User: A histidine on a strand, next to an aspartate-bearing loop and a group of helices, marks this site on a thioredoxin family protein from Absicoccus.

The target is: MKPVHTNEDYVKAMLQDSISVFLFTGFGCSDCVGMDTIIAHIQPKFANVSFYKVERDELSDLCRDLGVMSVPSFIAYRDGHEISRYVTPFRKTEQEVMDYVAMTVEKEYGNAKI

The starting design, a helical minibinder of 82 residues, is: MSEEERREKKKVARIFLALLERINRAKKNSEPGKENARLVIRAMRAYQNGDHDKYRSALKALKERLKDDKEARELIEKLMKQ

Predicted complex (target, then binder):
Amino acid sequence: MKPVHTNEDYVKAMLQDSISVFLFTGFGCSDCVGMDTIIAHIQPKFANVSFYKVERDELSDLCRDLGVMSVPSFIAYRDGHEISRYVTPFRKTEQEVMDYVAMTVEKEYGNAKI
Amino acid sequence: MSEEERREKKKVARIFLALLERINRAKKNSEPGKENARLVIRAMRAYQNGDHDKYRSALKALKERLKDDKEARELIEKLMKQ
């Protein structure tokens, strides 16, 4: 998981030609405990997905602008556009995170049939 | 989205990246530079959401804040034509 320390880091990551998933965490966030381990477990299953970590308290104004009011939360992008977000105040299980990432990949690369 | 729509979004995103890099060269890690970068992100989000009023407002704020930087101003003018 790659750290995001500046607004420029965030913008560069979201502009990639592949999916970038951002995990938002905070200091003293009990529900964020174990998220690093969860991402380490699921990341190998999604070879074309890059994972980034944003510390809410470090980039608080950015998080406010993005509407990220709670942690742990996720937003995913490709080519500068938002694919999906998973912004809730609750702890998330490994399966819920895996399901979110899988849905995001399917939404961006899957074919919608009309 | 169509391939044409994706290409146009990528073109706009590249102009935003060029603007952000210009802001950071001029006044990296300053409080004014951090606020300018936040306005770039607000404009990008408004662009994606089709929120024309927020897009224009963010770009106008950037234009005023960067009025003495010709290169930044030219990039903002490009974005306003989108």
């Amino acid at each position: 998981m790659k750290p995001v320390h500046t607004n420029e880091d965030y913008v560069k990551a979201m502009l990639q030609d592949s999916i970038s998933v951002f995990l938002f965490t905070g200091f003293g966030c009990s529900d964020c405990v174990g998220m690093d381990t969860i991402i380490a477990h699921i990341q190998p299953k999604f070879a074309n997905v890059s994972f980034y970590k944003v510390e809410r308290d470090e980039l608080s104004d950015l998080c406010r602008d993005l509407g990220v009011m709670s942690v742990p939360s996720f937003i995913a992008y490709r080519d500068g556009h938002e694919i999906s977000r998973y912004v809730t105040p609750f702890r998330k299980t490994e399966q819920e995170v895996m399901d979110y990432v899988a849905m995001t990949v399917e939404k961006e690369y899957g074919n919608a049939k009309i | 989205m169509s391939e044409e729509e994706r290409r146009e979004k990528k073109k706009v995103a590249r102009i935003f990246l060029a603007l952000l890099e210009r802001i950071n060269r001029a006044k990296k890690n300053s409080e004014p530079g951090k606020e300018n970068a936040r306005l770039v992100i607000r404009a990008m989000r408004a662009y994606q959401n089709g929120d024309h009023d927020k897009y224009r407002s963010a770009l106008k704020a950037l234009k005023e804040r960067l009025k003495d930087d010709k290169e930044a101003r030219e990039l903002i003018e490009k974005l306003m034509k989108q």

How does it sit?

Advisor: Its first two helices face the target, with nonpolar side chains over target V11, M14 and L15 and basic ones near the surrounding acids. All structures and binding effects here are computed, not measured, and may be mistaken.

User: What does the binder replacement K9→Y do?

Advisor: It is predicted to stabilize the complex greatly. In the first helix, K9 only grazes target H81, whereas tyrosine rests against it, plausibly offering the histidine a broad aromatic face. Binder I41 also gains contact with target Y10 and M14. This becomes the parent sequence.

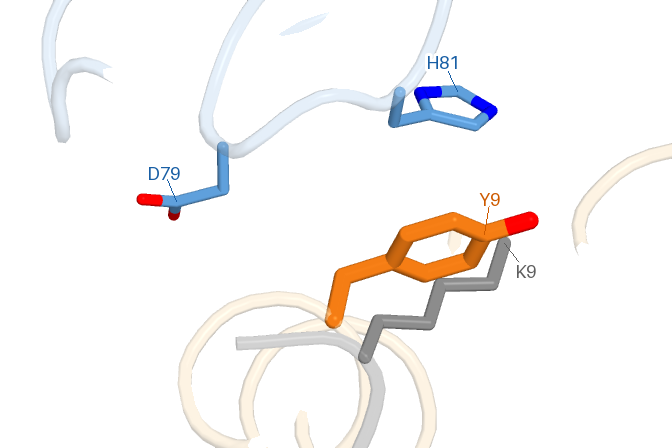
K9→Y near target D79 and H81, with the old side chain gray, the new orange and target residues blue. In every panel, a dashed line is a polar contact in that particular model; the text counts only contacts that most of the models share.

User: And Y9→W + A37→R?

Advisor: The design underperforms badly in silico. Y9 touched target H81, and A37, in the second helix, touched target N7 and E8. Either larger side chain might crowd the interface, but the new pose is too uncertain to say. Neither is kept.

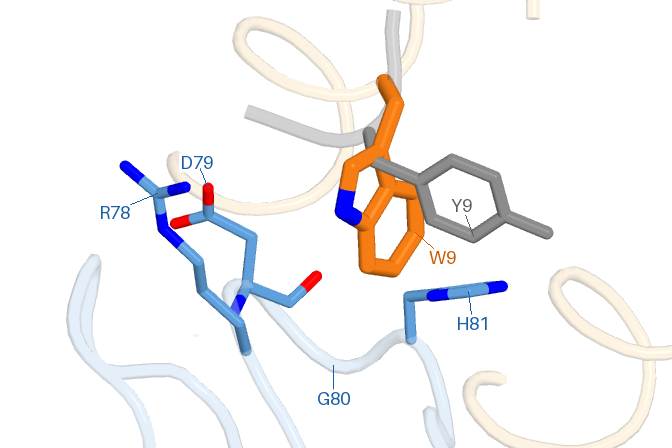
Y9→W, laid onto the earlier pose, near target R78, D79, G80 and H81.

User: How about Y9→H + A13→S?

Advisor: Binding is predicted to be much weaker. H9 still meets target H81 and adds G80, while position 13 trades target D79 for L15. A smaller ring or a polar serine beside leucine could be responsible. The parent sequence stays.

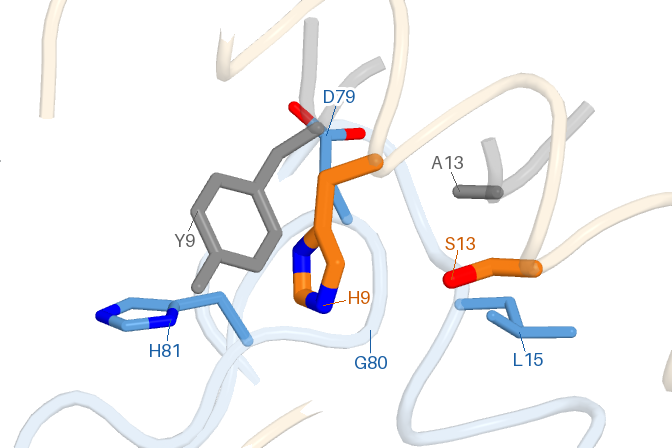
Y9→H + A13→S near target L15, D79, G80 and H81.

User: What of A37→P + R38→H?

Advisor: They are predicted to destabilize the complex severely and are dropped. The pose moves, and P37 keeps target N7 but loses E8. H38 hydrogen-bonds to target D65 in place of arginine's salt bridges to D61 and D65. Lost charge or proline's strain on the helix could each contribute.

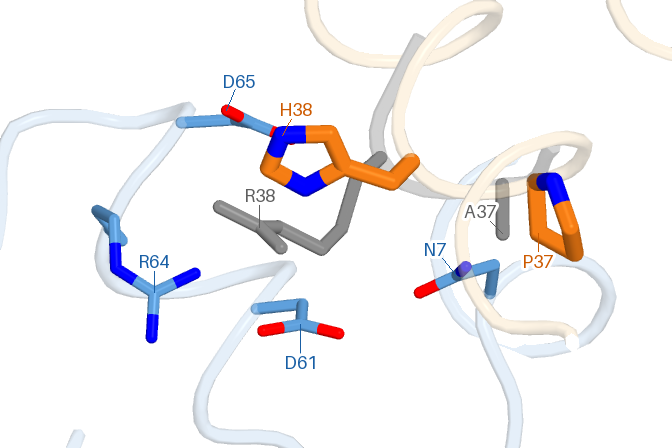
A37→P + R38→H near target N7, D61, R64 and D65, with the old binder laid onto the new pose.

User: And M1→I + R14→Q?

Advisor: This pair is predicted to be advantageous. I1, in the terminal loop, touches target H81 as methionine did. Q14 reaches target L15, where arginine had no lasting contact. The binder shifts, and its K10 leaves target D17 for a salt bridge and backbone hydrogen bond with D79. The credit cannot be divided, and both join the parent sequence.

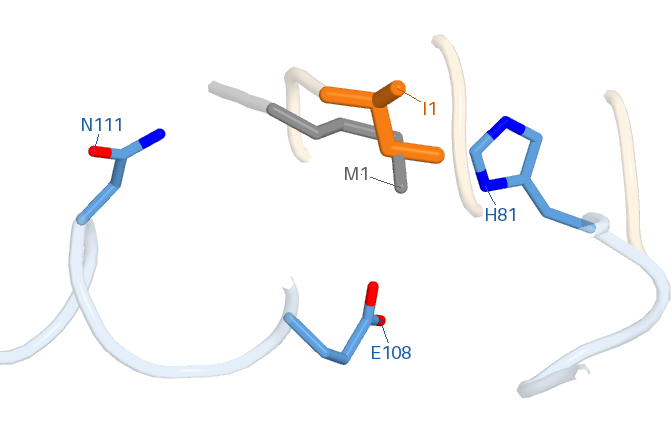
M1→I near target H81, E108 and N111.

User: What happens with Y9→L + I41→H?

Advisor: The predicted damage is large, so both are discarded. L9 touches target H81 without an aromatic ring. Position 41 goes from target L62 and D65 to M14, L62 and L66, nonpolar company that may suit histidine poorly. The pose changes, and binder K10 loses target D79.

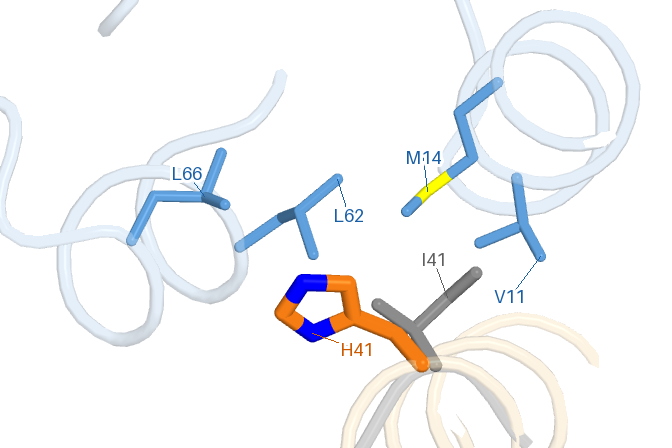
I41→H near target V11, M14, L62 and L66, with the old binder laid onto the new pose.

User: And N24→Y?

Advisor: It is predicted to bind far more weakly and is not kept. The first-helix asparagine hydrogen-bonds to target E8, while tyrosine merely leans on it. A compact donor seems to suit that carboxylate better than a bulky ring.

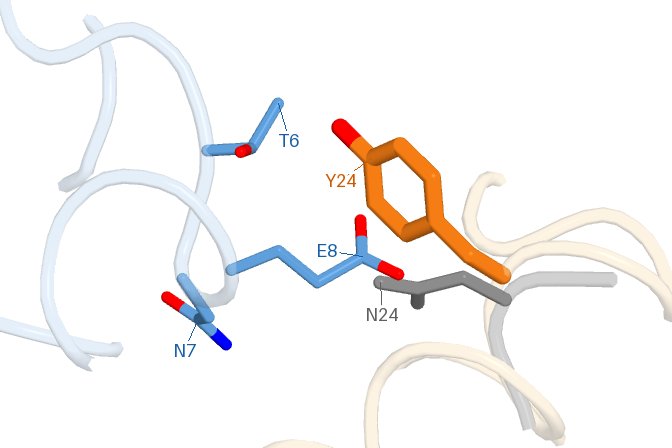
N24→Y near target T6, N7 and E8.

User: What about V12→A + I41→M?

Advisor: They are predicted to be tolerated, without gain, so the parent sequence stands. Position 12 has no lasting target contact either way. M41 keeps target D65 and exchanges L62 for N7 and V11, perhaps one adequate nonpolar fit for another.

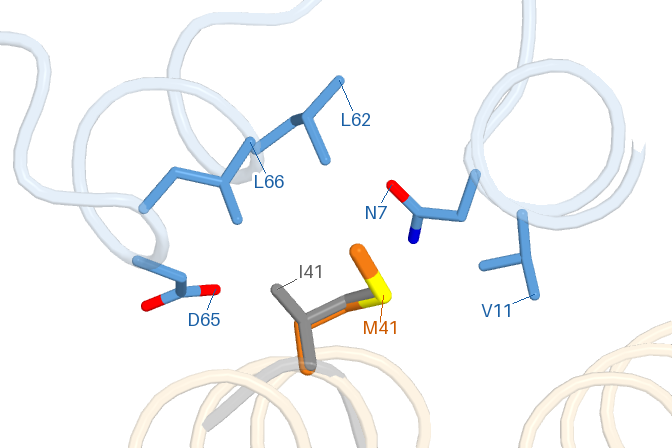
I41→M near target N7, V11, L62, D65 and L66.

User: And I41→M + R42→K?

Advisor: This design underperforms in silico and is set aside. M41 again reaches target N7 and V11, but now loses D65 as well as L62. K42 touches target D65 without arginine's salt bridge. Loosening both holds on that aspartate may be the cost.

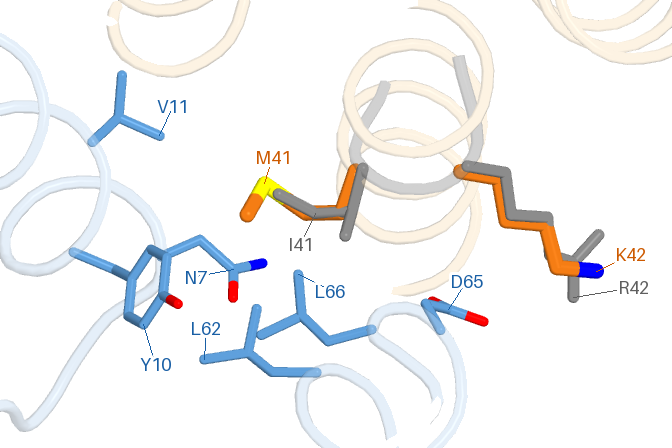
I41→M + R42→K near target N7, Y10, V11, L62, D65 and L66.

User: How does R42→K + M44→V fare?

Advisor: It is predicted to destabilize the complex and is not adopted. K42 hardly reaches target D65. The shorter V44 keeps target M14 and gains L15 and G80, but loses V11. The pose also shifts, taking binder K10 from target D79 to D17, so the cause is unclear.

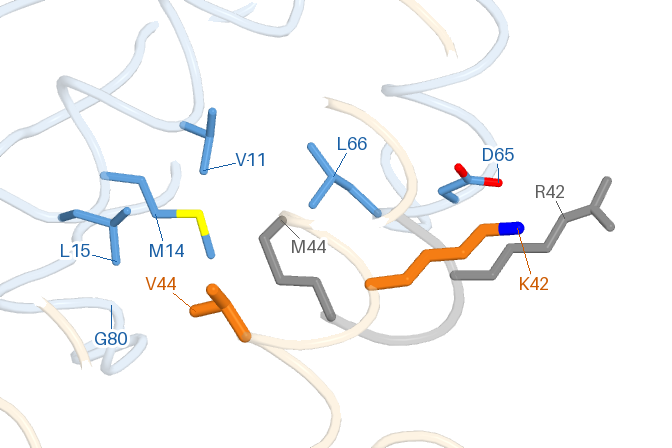
R42→K + M44→V near target V11, M14, L15, D65, L66 and G80.

User: And K10→L?

Advisor: Leucine is predicted to be highly damaging, so lysine stays. The backbone hydrogen bond and contact with target D79 survive, but the salt bridge cannot, suggesting that the positive charge matters. Binder Q48 also loses target H81.

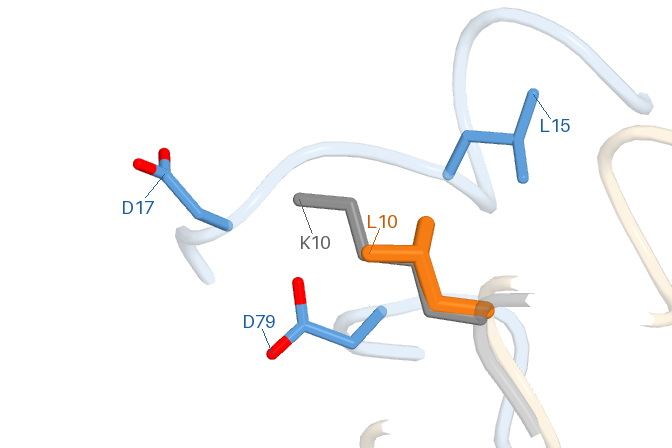
K10→L near target L15, D17 and D79.

User: What does R42→K do alone?

Advisor: Predicted binding is essentially unchanged, and the parent sequence stays. Lysine touches target D65 without the salt bridge, which therefore seems dispensable by itself. The earlier losses probably involve M41 and V44, alone or together with lysine.

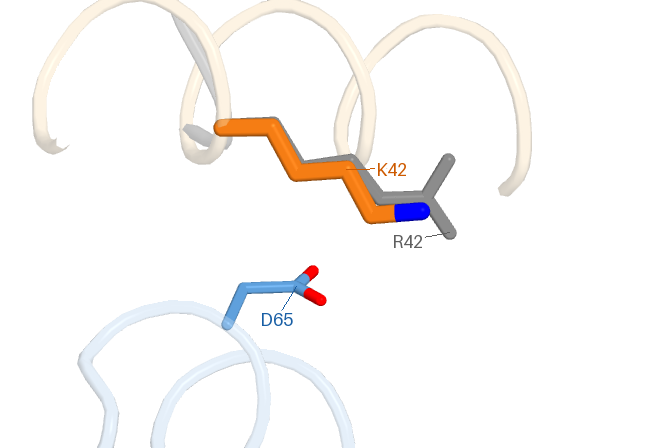
R42→K beside target D65.

User: And Y9→T?

Advisor: Much weaker binding is predicted, and tyrosine remains. Threonine still touches target H81, but binder Q48 loses that residue, and binder K10 loses its backbone bond to target D79. The large ring may support these neighboring contacts.

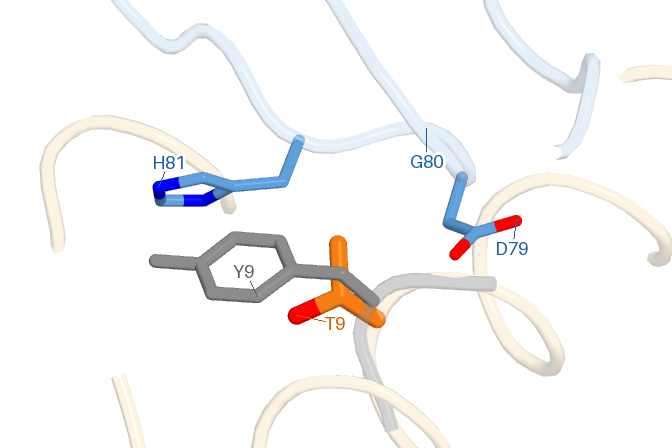
Y9→T near target D79, G80 and H81.

User: What about L20→I + N24→Y?

Advisor: The pair underperforms in silico and is dropped. Y24 again forfeits the hydrogen bond to target E8. In a shifted pose, I20 keeps target V11 and swaps N7 for E8 and K12. The penalty is milder than for Y24 alone, so isoleucine may partly compensate.

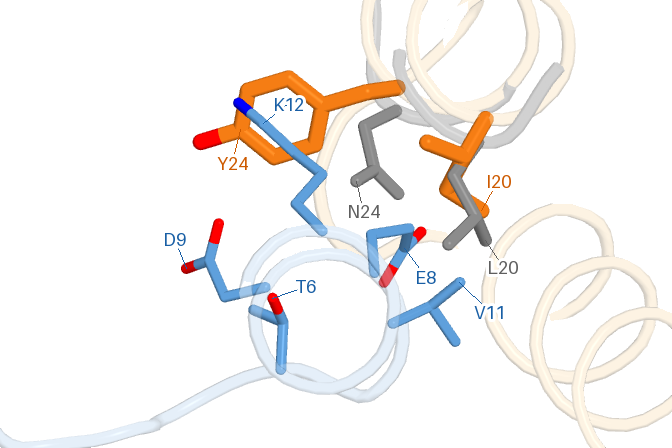
L20→I + N24→Y near target T6, E8, D9, V11 and K12, with the old binder laid onto the new pose.

User: And L17→A?

Advisor: It is predicted to be tolerated, though not better, so leucine stays. L17 covers target V11, K12 and L15, while alanine only brushes L15. As the pose adjusts, binder K10 pairs with target D17 instead of D79, and binder R6 hydrogen-bonds to the backbone of target E108, possibly offsetting the loss.

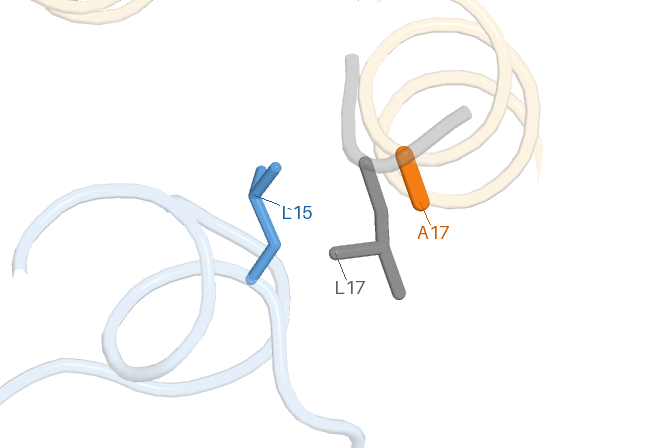
L17→A beside target L15, with the old binder laid onto the new pose.

User: How about R42→K + K63→R?

Advisor: The design performs about level with the parent sequence in silico and does not replace it. K42 again touches target D65 without a salt bridge, and position 63, in the third helix, stays clear of the target. Binder R38 loses its bridge to target D61 at no evident cost.

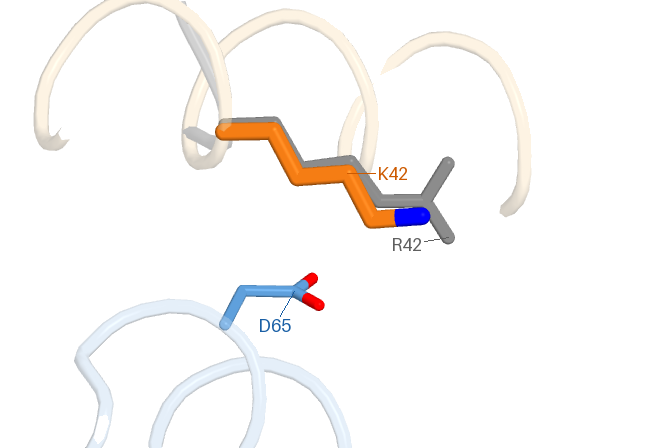
R42→K beside target D65.

User: And K60→R?

Advisor: It is predicted to be neutral and is not kept. Neither side chain makes lasting target contact from this third-helix position. Binder R38 again loses its bridge to target D61, which the local contacts do not explain.

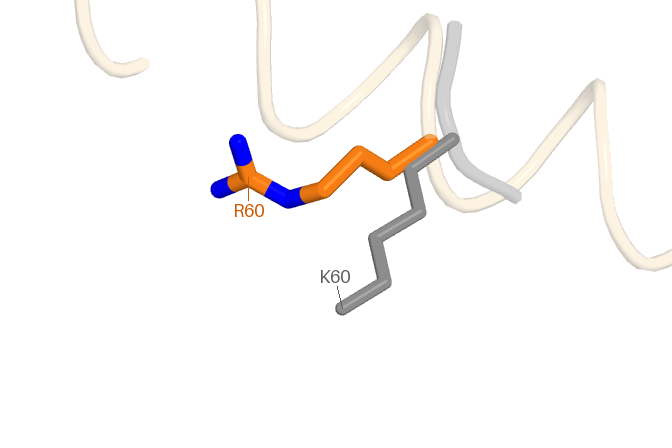
K60→R, with no target residue close enough to draw.

User: Which design is best overall?

Advisor: The one carrying M1→I + K9→Y + R14→Q, which is predicted to bind much more tightly than the start, with a confidently modelled interface.

Its sequence is: ISEEERREYKKVAQIFLALLERINRAKKNSEPGKENARLVIRAMRAYQNGDHDKYRSALKALKERLKDDKEARELIEKLMKQ

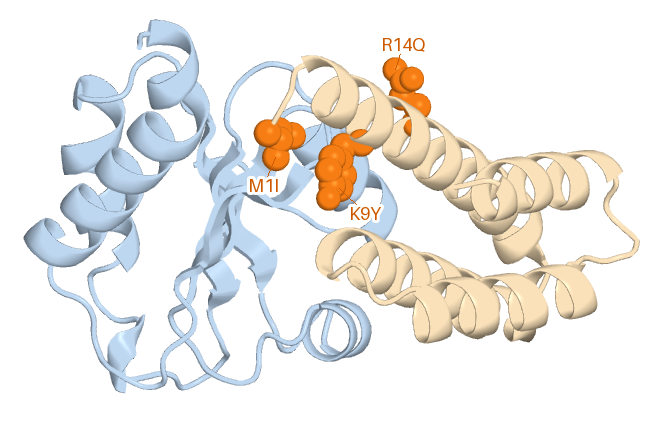
The final complex, with the target pale blue, the binder pale orange and side chains that differ from the start as orange spheres.

User: What does this target want from a binder?

Advisor: The predictions favor tyrosine at binder position 9 against target H81, a positive charge at 10 within reach of target D79 or D17, and a compact hydrogen-bond donor at 24 for target E8. I1 and Q14 are favored as a pair.

Nonpolar binder residues L20, I41 and M44 cover the patch around target V11, M14 and L62, although L17 can shrink. Binder R38 and R42 face target D61 and D65, with lysine tolerated at 42, and binder R45 and Q48 bond to the target's backbone, though neither was varied.

The predictions argue against lysine or threonine at 9, leucine at 10 and tyrosine at 24. Other residues at 9, arginine or proline at 37, histidine at 38 or 41 and valine at 44 are suspect too, but were tried only in combination.